# Editing a minibinder against a hemerythrin-like protein

The target is a hemerythrin-like metal-binding domain-containing protein from Eubacteriales, possibly just one domain of it.

Target sequence: MAIKWRDSLAIGITEIDDQHKKLFEAIDKLFTACIQGKGKEEVVNTIKFLEDYTIVHFTDEQEMHKKYNYPERDAHRKIHDNFLKNFEKLKEQFEQEGASPLFISTINKQVVDWLIQHIGKADKAFAAFVKG

Starting binder, 67 residues: DNVMFEQFLDFNKVIDEMIDAYLKRQLAKLGPGGGKKQVAAAKKEAAAIDKKLRQDNLDRYKAYLAQ

Folding the sequences together gives this model.
């Protein structure tokens, strides 16, 4: 397993925590497909699933921000929008390079490191607001 | 709060697996007709990529610590 969910990433909101676990699972499937040299179509389908699920997850979070009248919801949405914009660039890199070691390193930087830091800062800030 | 350090360590292991698999695929493309020069070039390329990825991983972790 190329990436591991860790309990310290939990923000204490069950629906969001469950979706974060599924994001880590989807990322792990992408890494595994790339490392194992799966065909282009299988890797593309895995990338597509990850993007589609990320959009669902961001939408659900943003609806919850609205429900709680979270004052930082617009700033949080801009962070999500920027990630999706950068994800388009990652898809373009795959089209040019395939599942190269450089592409896998880009996934680690643009997706995994981003997600860990986003959860630990922005998502935990929302959870703190809900509890407060 | 060691998640970023643990990811740094785990990704170094991912690099090990990735480079081994990448080199095996490059050598397989050469087939039984691959000469010593072609095999050596593939190994040199894989070693260079390995070094770059490990440095990039370290640089990302250092940048995280600096913020």
């Amino acid at each position: 397993m190329a990436i591991k969910w860790r309990d310290s990433l939990a923000i204490g909101i069950t629906e969001i925590d469950d979706q974060h676990k599924k994001l880590f699972e989807a990322i792990d499937k992408l890494f595994t497909a790339c490392i194992q040299g799966k065909g282009k179509e299988e890797v593309v389908n895995t990338i597509k699933f990850l993007e589609d699920y990320t959009i669902v997850h961001f939408t659900d979070e943003q609806e919850m921000h609205k429900k709680y009248n979270y004052p930082e919801r617009d700033a949080h949405r801009k962070i999500h929008d920027n990630f999706l914009k950068n994800f388009e660039k990652l898809k373009e890199q795959f089209e040019q390079e395939g599942a190269s070691p450089l592409f896998i390193s880009t996934i680690n930087k643009q997706v995994v490191d981003w997600l860990i830091q986003h959860i630990g800062k922005a998502d935990k800030a929302f959870a703190a607001f809900v509890k407060g | 709060d060691n998640v970023m350090f643990e990811q740094f360590l785990d990704f170094n292991k991912v690099i090990d697996e990735m480079i081994d698999a990448y080199l095996k695929r490059q050598l397989a493309k050469l087939g039984p007709g691959g000469g010593k020069k072609q095999v050596a070039a593939a190994k040199k390329e894989a070693a260079a990529i390995d070094k770059k990825l490990r440095q990039d991983n370290l640089d990302r972790y250092k940048a995280y610590l600096a913020q």

The site is mostly helical. It combines nonpolar side chains, including target I3, F31, I35, P101, I104 and I116, with polar and charged ones such as target R6, N108 and D113. The binder meets it with two helices.

All structures and outcomes here are model predictions, unverified by experiment. Each mutant is made from and compared with the reference, the best design so far. Residues belong to the binder unless identified as the target's.

## Mutant 1: M to F at position 4

With F4 in place, predicted binding rises. In the first helix, M4 lies against target D113, I116 and Q117, and the ring keeps the latter two. Nearby, Y64 and Q67 leave target Q117, while V14 shifts from target A2 to I3 and F31. The rigid ring may seat the helix better. This mutant becomes the reference.

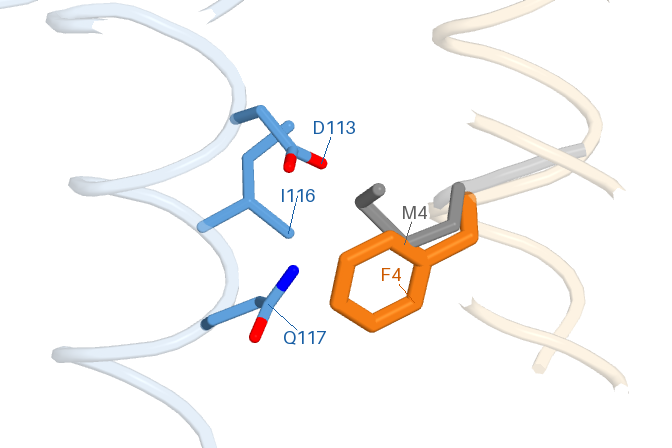
M to F at position 4, with the old side chain gray, the new one orange, and target D113, I116 and Q117 blue. Dashes in these pictures mark polar contacts in a single prediction; some don't hold up in repeat predictions, and the text doesn't count them.

## Mutant 2: F to S at position 11

Here serine at position 11 is examined, and predicted binding is greatly diminished. F11, in the first helix, spans target F31, I104, S105 and N108. The mutant cannot be placed reliably on the target, plausibly because a small polar side chain leaves that surface uncovered.

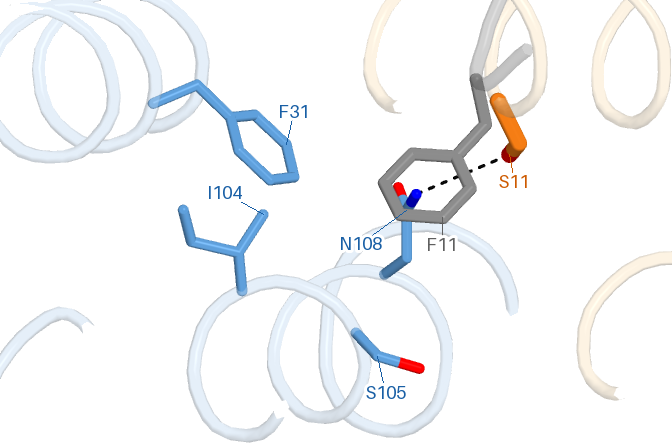
F to S at position 11, with target F31, I104, S105 and N108.

## Mutant 3: F to Y at position 4, Y to P at 22, R to M at 60

The modelled interface is far worse than the reference's. Y4 keeps the contacts of F4, but P22 loses target P101, and M60, in the second helix, cannot form arginine's salt bridge to target D113. Proline may also distort the first helix. These effects cannot be separated.

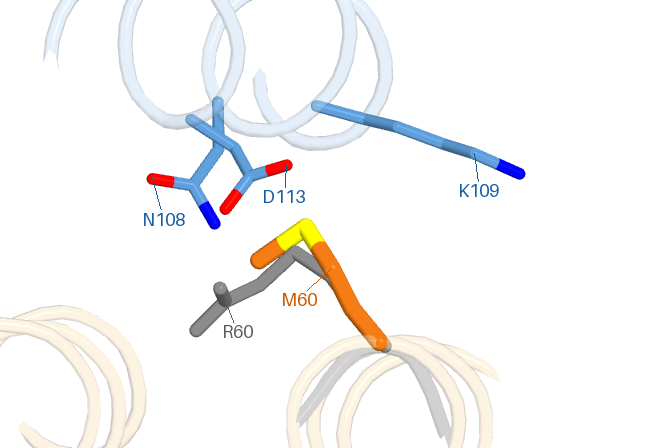
R to M at position 60, with target N108, K109 and D113.

## Mutant 4: Q to N at position 7, V to M at 14

With N7 and M14 in the first helix, predicted binding falls sharply. N7 keeps glutamine's hydrogen bond to target N108 and adds one to target D113. M14 extends valine's reach beyond target I3 and F31 to I35. However, F11 loses target F31 and E17 loses target I35, so methionine may be crowding its neighbours.

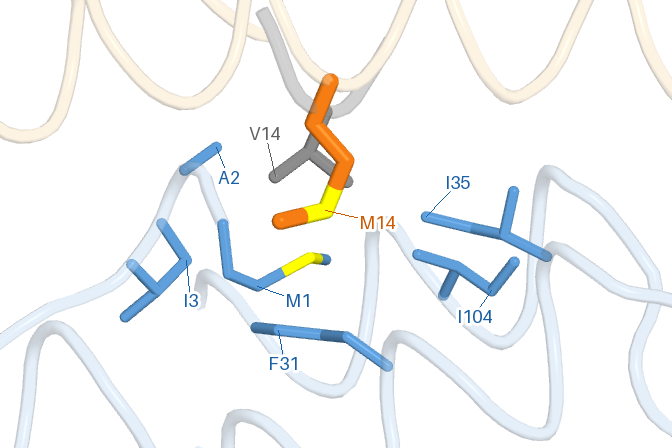
V to M at position 14, with target I3, F31 and I35.

## Mutant 5: V to M at position 14, E to K at 17

Here M14 is paired with K17, and expected binding is much diminished. Position 14 trades target I3 for A2 and I35, while K17 only grazes target I35, where glutamate rests in the reference. F11 again loses target F31, consistent with crowding, although the charge reversal may also contribute.

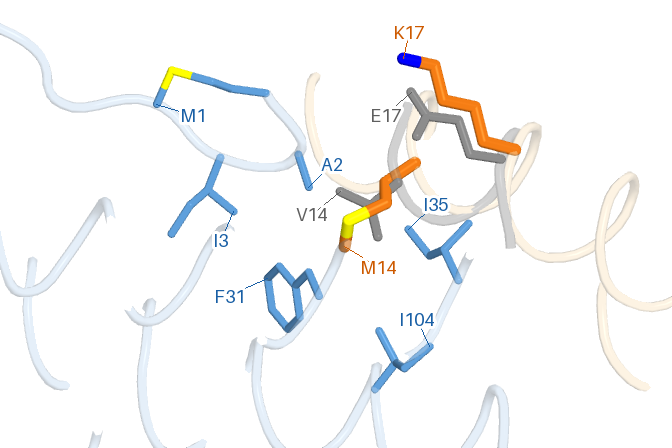
V to M at position 14 and E to K at 17, with target A2, F31 and I35.

## Mutant 6: V to M at position 14, K to L at 52

The predicted interface with M14 and L52 is far poorer. In the reference, V14 touches target I3 and F31, and K52, in the second helix, touches target L102. The mutant has no dependable bound arrangement, so contacts cannot tell us which edit is responsible.

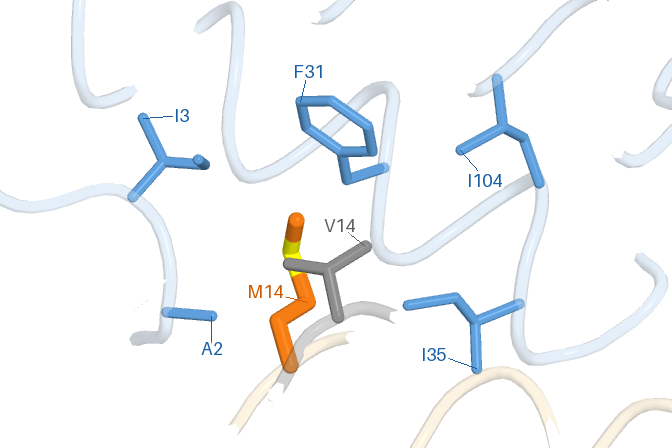
V to M at position 14, with target I3, F31, I35 and I104.

## Mutant 7: I to L at position 49, L to Y at 53

With L49 and Y53 in place, computed binding drops steeply. The original second-helix residues both meet target P101, and L53 also meets target L102. The mutant's placement is uncertain; perhaps the altered branching and bulky ring cannot fit around that proline.

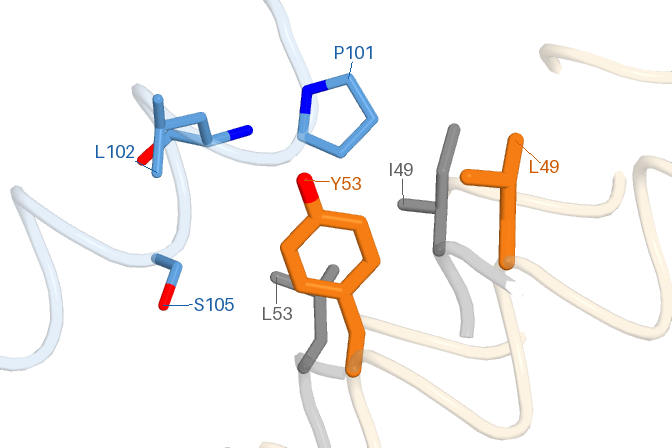
I to L at position 49 and L to Y at 53, with target P101, L102 and S105.

## Mutant 8: D to E at position 20

Glutamate at position 20 leaves predicted binding essentially unaffected. Neither acid makes lasting contact with the target from this first-helix position, so the extra length presumably matters little. The reference keeps D20.

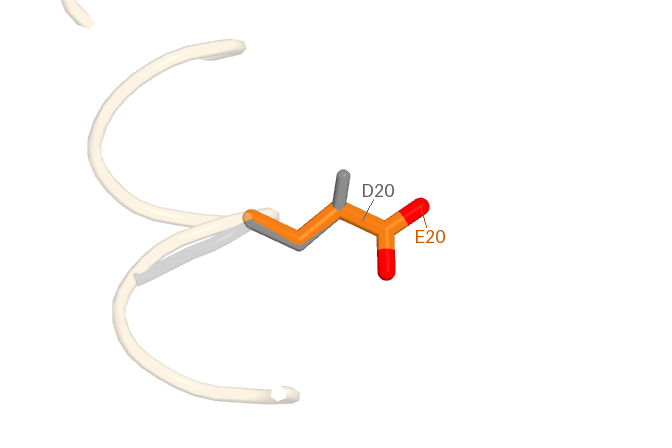
D to E at position 20, with no target residue near enough to draw.

## Mutant 9: M to I at position 18

The modelled interface with I18 is worse than the reference's. M18 reaches from the first helix to target I35, S100, P101 and I104. Isoleucine gives up target S100, while F11 loses target I104 and V14 loses target F31. The shorter, branched side chain may fit less well with these neighbours.

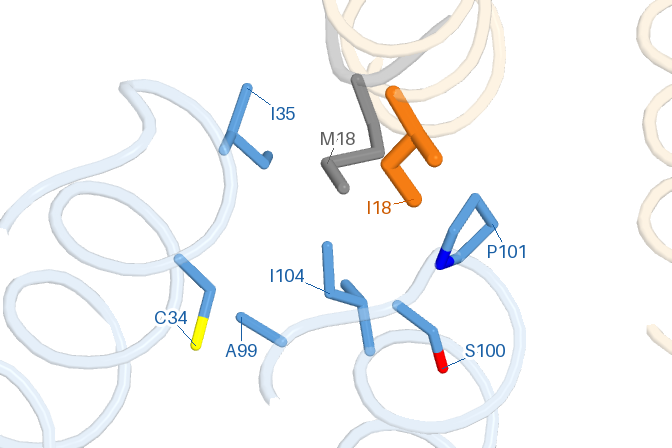
M to I at position 18, with target I35, S100, P101 and I104.

## Mutant 10: R to Y at position 25, L to M at 53, R to K at 60

With these edits in place, predicted binding falls a long way. R25, in the first helix, hydrogen-bonds to the backbone of target I35, whereas tyrosine finds no stable partner. M53 loses target L102, and K60 preserves the salt bridge to target D113. The missing backbone bond is one plausible cause.

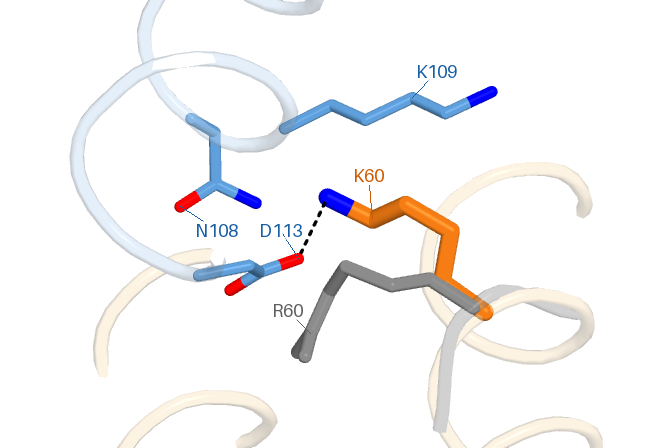
R to K at position 60, with target N108, K109 and D113.

## Mutant 11: D to E at position 10

Here glutamate at position 10 is examined, and it diminishes expected binding. D10, in the first helix, rests on target A2 and forms a salt bridge with target R6; E10 merely brushes them. Since the charge is unchanged, this pairing appears to depend on side-chain length.

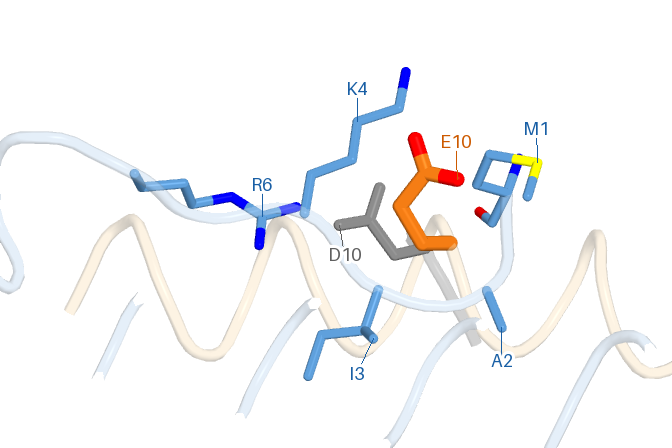
D to E at position 10, with target A2, K4 and R6.

## Mutant 12: D to T at position 10, F to Y at 11, R to K at 60

The computed interface is far worse than the reference's. Neutral T10 loses the salt bridge to target R6, though K60 keeps the one to target D113. Y11 retains only target N108, which no longer hydrogen-bonds to Q7. Both the lost charge and a hydroxyl near nonpolar surface could be costly.

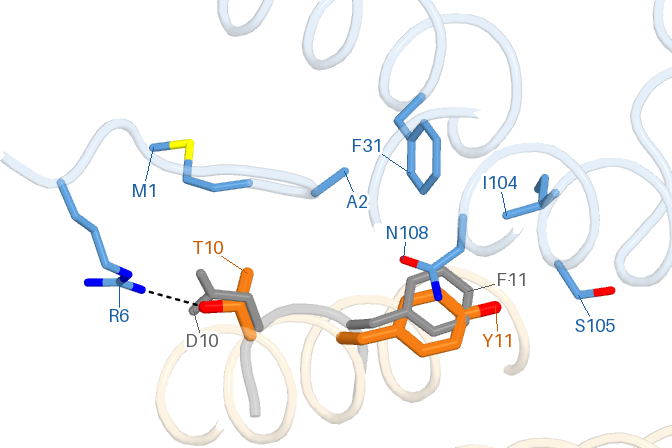
D to T at position 10 and F to Y at 11, with target R6, F31 and N108.

## Mutant 13: Q to N at position 7, V to M at 14, M to I at 18

With N7, M14 and I18 together, predicted binding rises. N7 adds a hydrogen bond to target D113, M14 adds target A2 and I35 to valine's contacts, and I18 holds target I35, P101 and I104. All three edits enter the reference.

Mutants 4 and 9 divide these same edits between them, and both fare worse. Perhaps shortening residue 18 makes room for a longer residue 14, one helical turn away. The contacts do not establish this, since F11 still loses target F31.

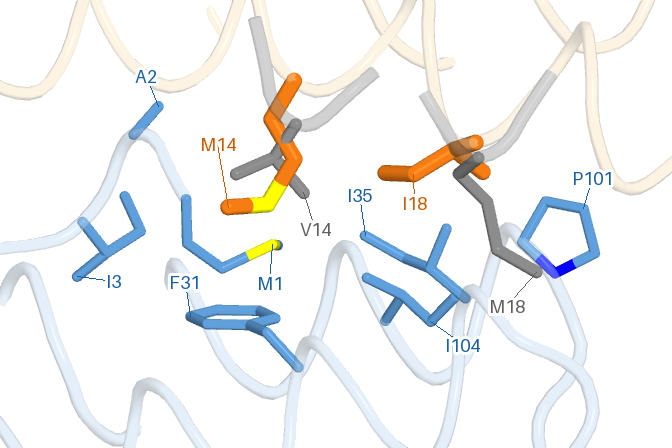
V to M at position 14 and M to I at 18, with target I3, F31, I35 and P101.

## Mutant 14: F to G at position 4, Y to V at 22, N to K at 57

This combination greatly diminishes predicted binding. In the reference, F4 covers target D113, I116 and Q117, Y22 meets target P101, and N57, in the second helix, skims target N108. No reliable complex emerges for the mutant. Removing both rings probably costs packing, and glycine may loosen the helix.

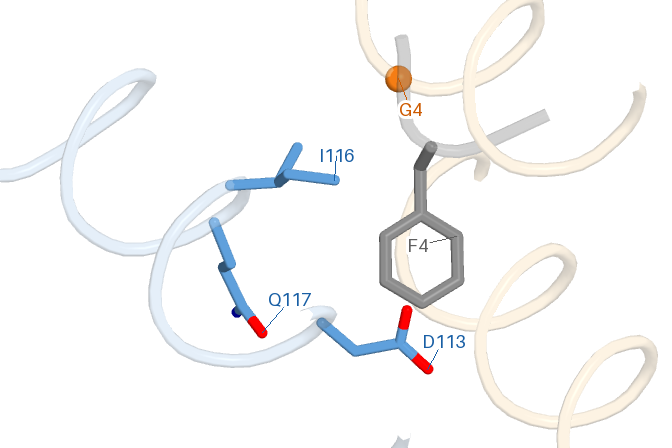
F to G at position 4, with target D113, I116 and Q117.

## Mutant 15: V to A at position 3, K to E at 62

The modelled interface with A3 and E62 is better than the reference's. Early in the first helix, V3 touches target R6, L9 and I116; alanine keeps only target L9. Position 62, in the second helix, has no persistent target contact either way. R25 gains target G37, but the contacts do not clearly explain the improvement. Both edits are carried forward.

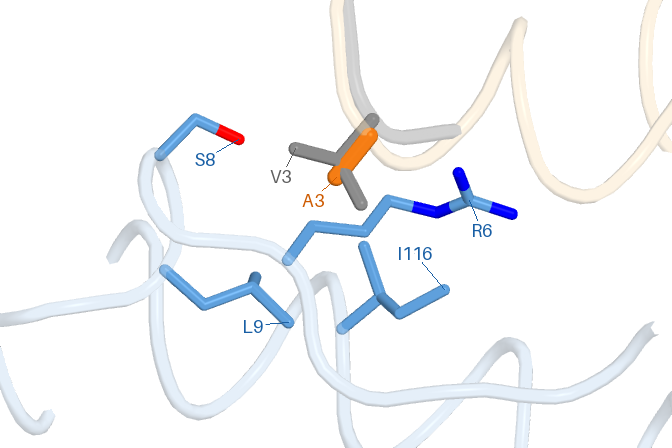
V to A at position 3, with target R6, L9 and I116.

## Mutant 16: E to Q at position 6, F to M at 11

With Q6 and M11 in the first helix, expected binding falls. Q6 still touches target R6 but loses the salt bridge. M11 meets target S105 and N108, as the ring does. The cost may come from the missing charge, methionine's flexibility, or both.

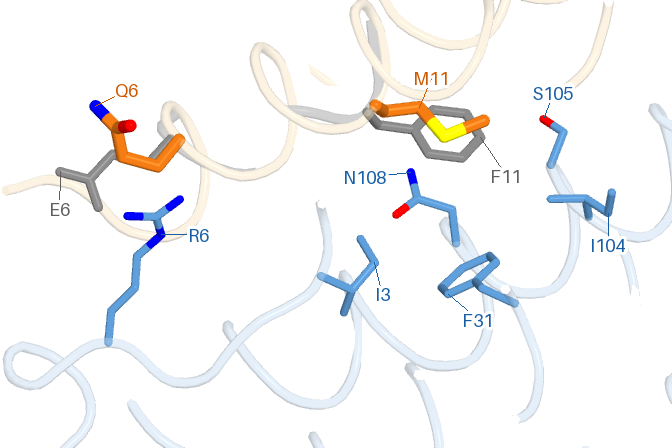
E to Q at position 6 and F to M at 11, with target R6, S105 and N108.

## Mutant 17: E to D at position 6

Here aspartate at position 6 is examined, and predicted binding is about the same. Both acids lie against target R6 and form a salt bridge with it, suggesting that length matters less here than at position 10. The reference keeps E6.

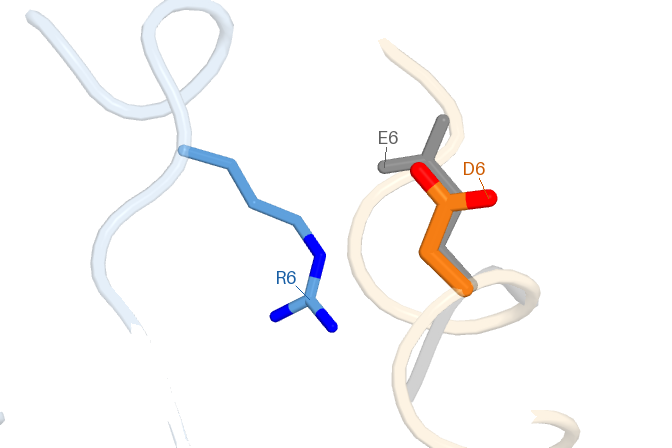
E to D at position 6, with target R6.

## Mutant 18: I to F at position 18

The computed interface with F18 is far worse than the reference's. Like isoleucine, the ring meets target I35, P101 and I104. Around it, F11 shifts toward target F31 and I104, Y22 loses target P101, and K52 loses target L102. Its bulk may push these last two neighbours off the surface.

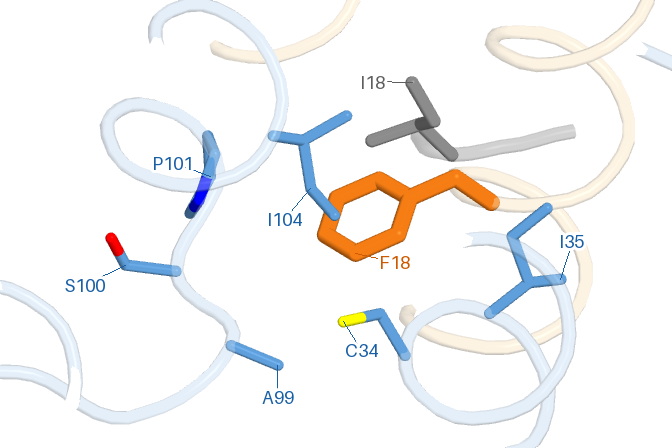
I to F at position 18, with target I35, P101 and I104.

## Mutant 19: F to L at position 11, R to W at 25

With L11 and W25 in place, predicted binding falls sharply. Leucine keeps target N108 but loses target S105. Tryptophan gives up arginine's contact with target G37 and its bond to the backbone of target I35, from which M14 and A21 also withdraw. This echoes mutant 10, though neither isolates position 25.

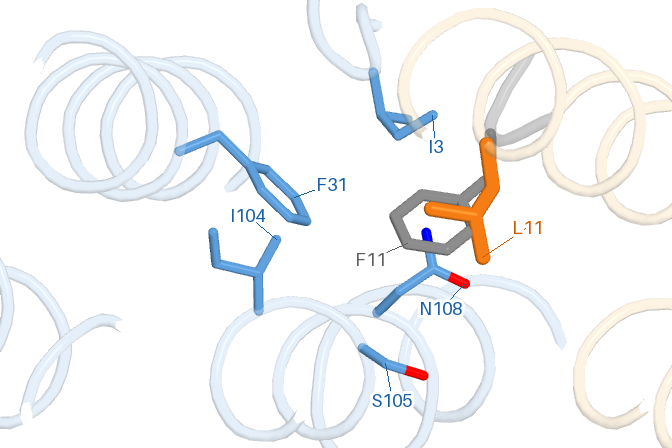
F to L at position 11, with target F31, S105 and N108.

## The final design

Mutant 15 is the best design, with predicted binding far better than at the start and a confidently modelled interface. It carries V to A at position 3, M to F at 4, Q to N at 7, V to M at 14, M to I at 18 and K to E at 62.

Final sequence: DNAFFENFLDFNKMIDEIIDAYLKRQLAKLGPGGGKKQVAAAKKEAAAIDKKLRQDNLDRYEAYLAQ

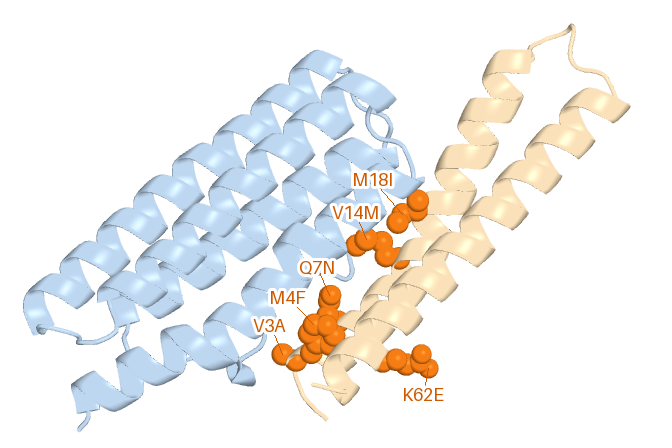
The final complex, with the target pale blue, the binder pale orange, and side chains that differ from the start as orange spheres.

## What this target wants from a binder

The predictions favor a first helix carrying well-fitted nonpolar side chains: F4 against target I116 and Q117, F11 against target S105 and N108, and M14 with I18 over target I3, F31, I35, P101 and I104. That pair is favored as a set with N7, which hydrogen-bonds to target N108 and D113. From the second helix, I49 and L53 complete the packing around target P101.

The favored polar partners are two acids facing target R6, with aspartate at position 10 and either acid at 6. The best designs also keep R25 at the backbone of target I35 and R60 opposite target D113, although these arginines are only changed alongside other residues.

The predictions argue against serine at position 11, a longer acid at 10, a bulky ring at 18, and M14 beside M18. Combined edits also suggest avoiding aromatics at 25 or 53, loss of charge at 6, 10 or 60, and glycine or proline in the first helix.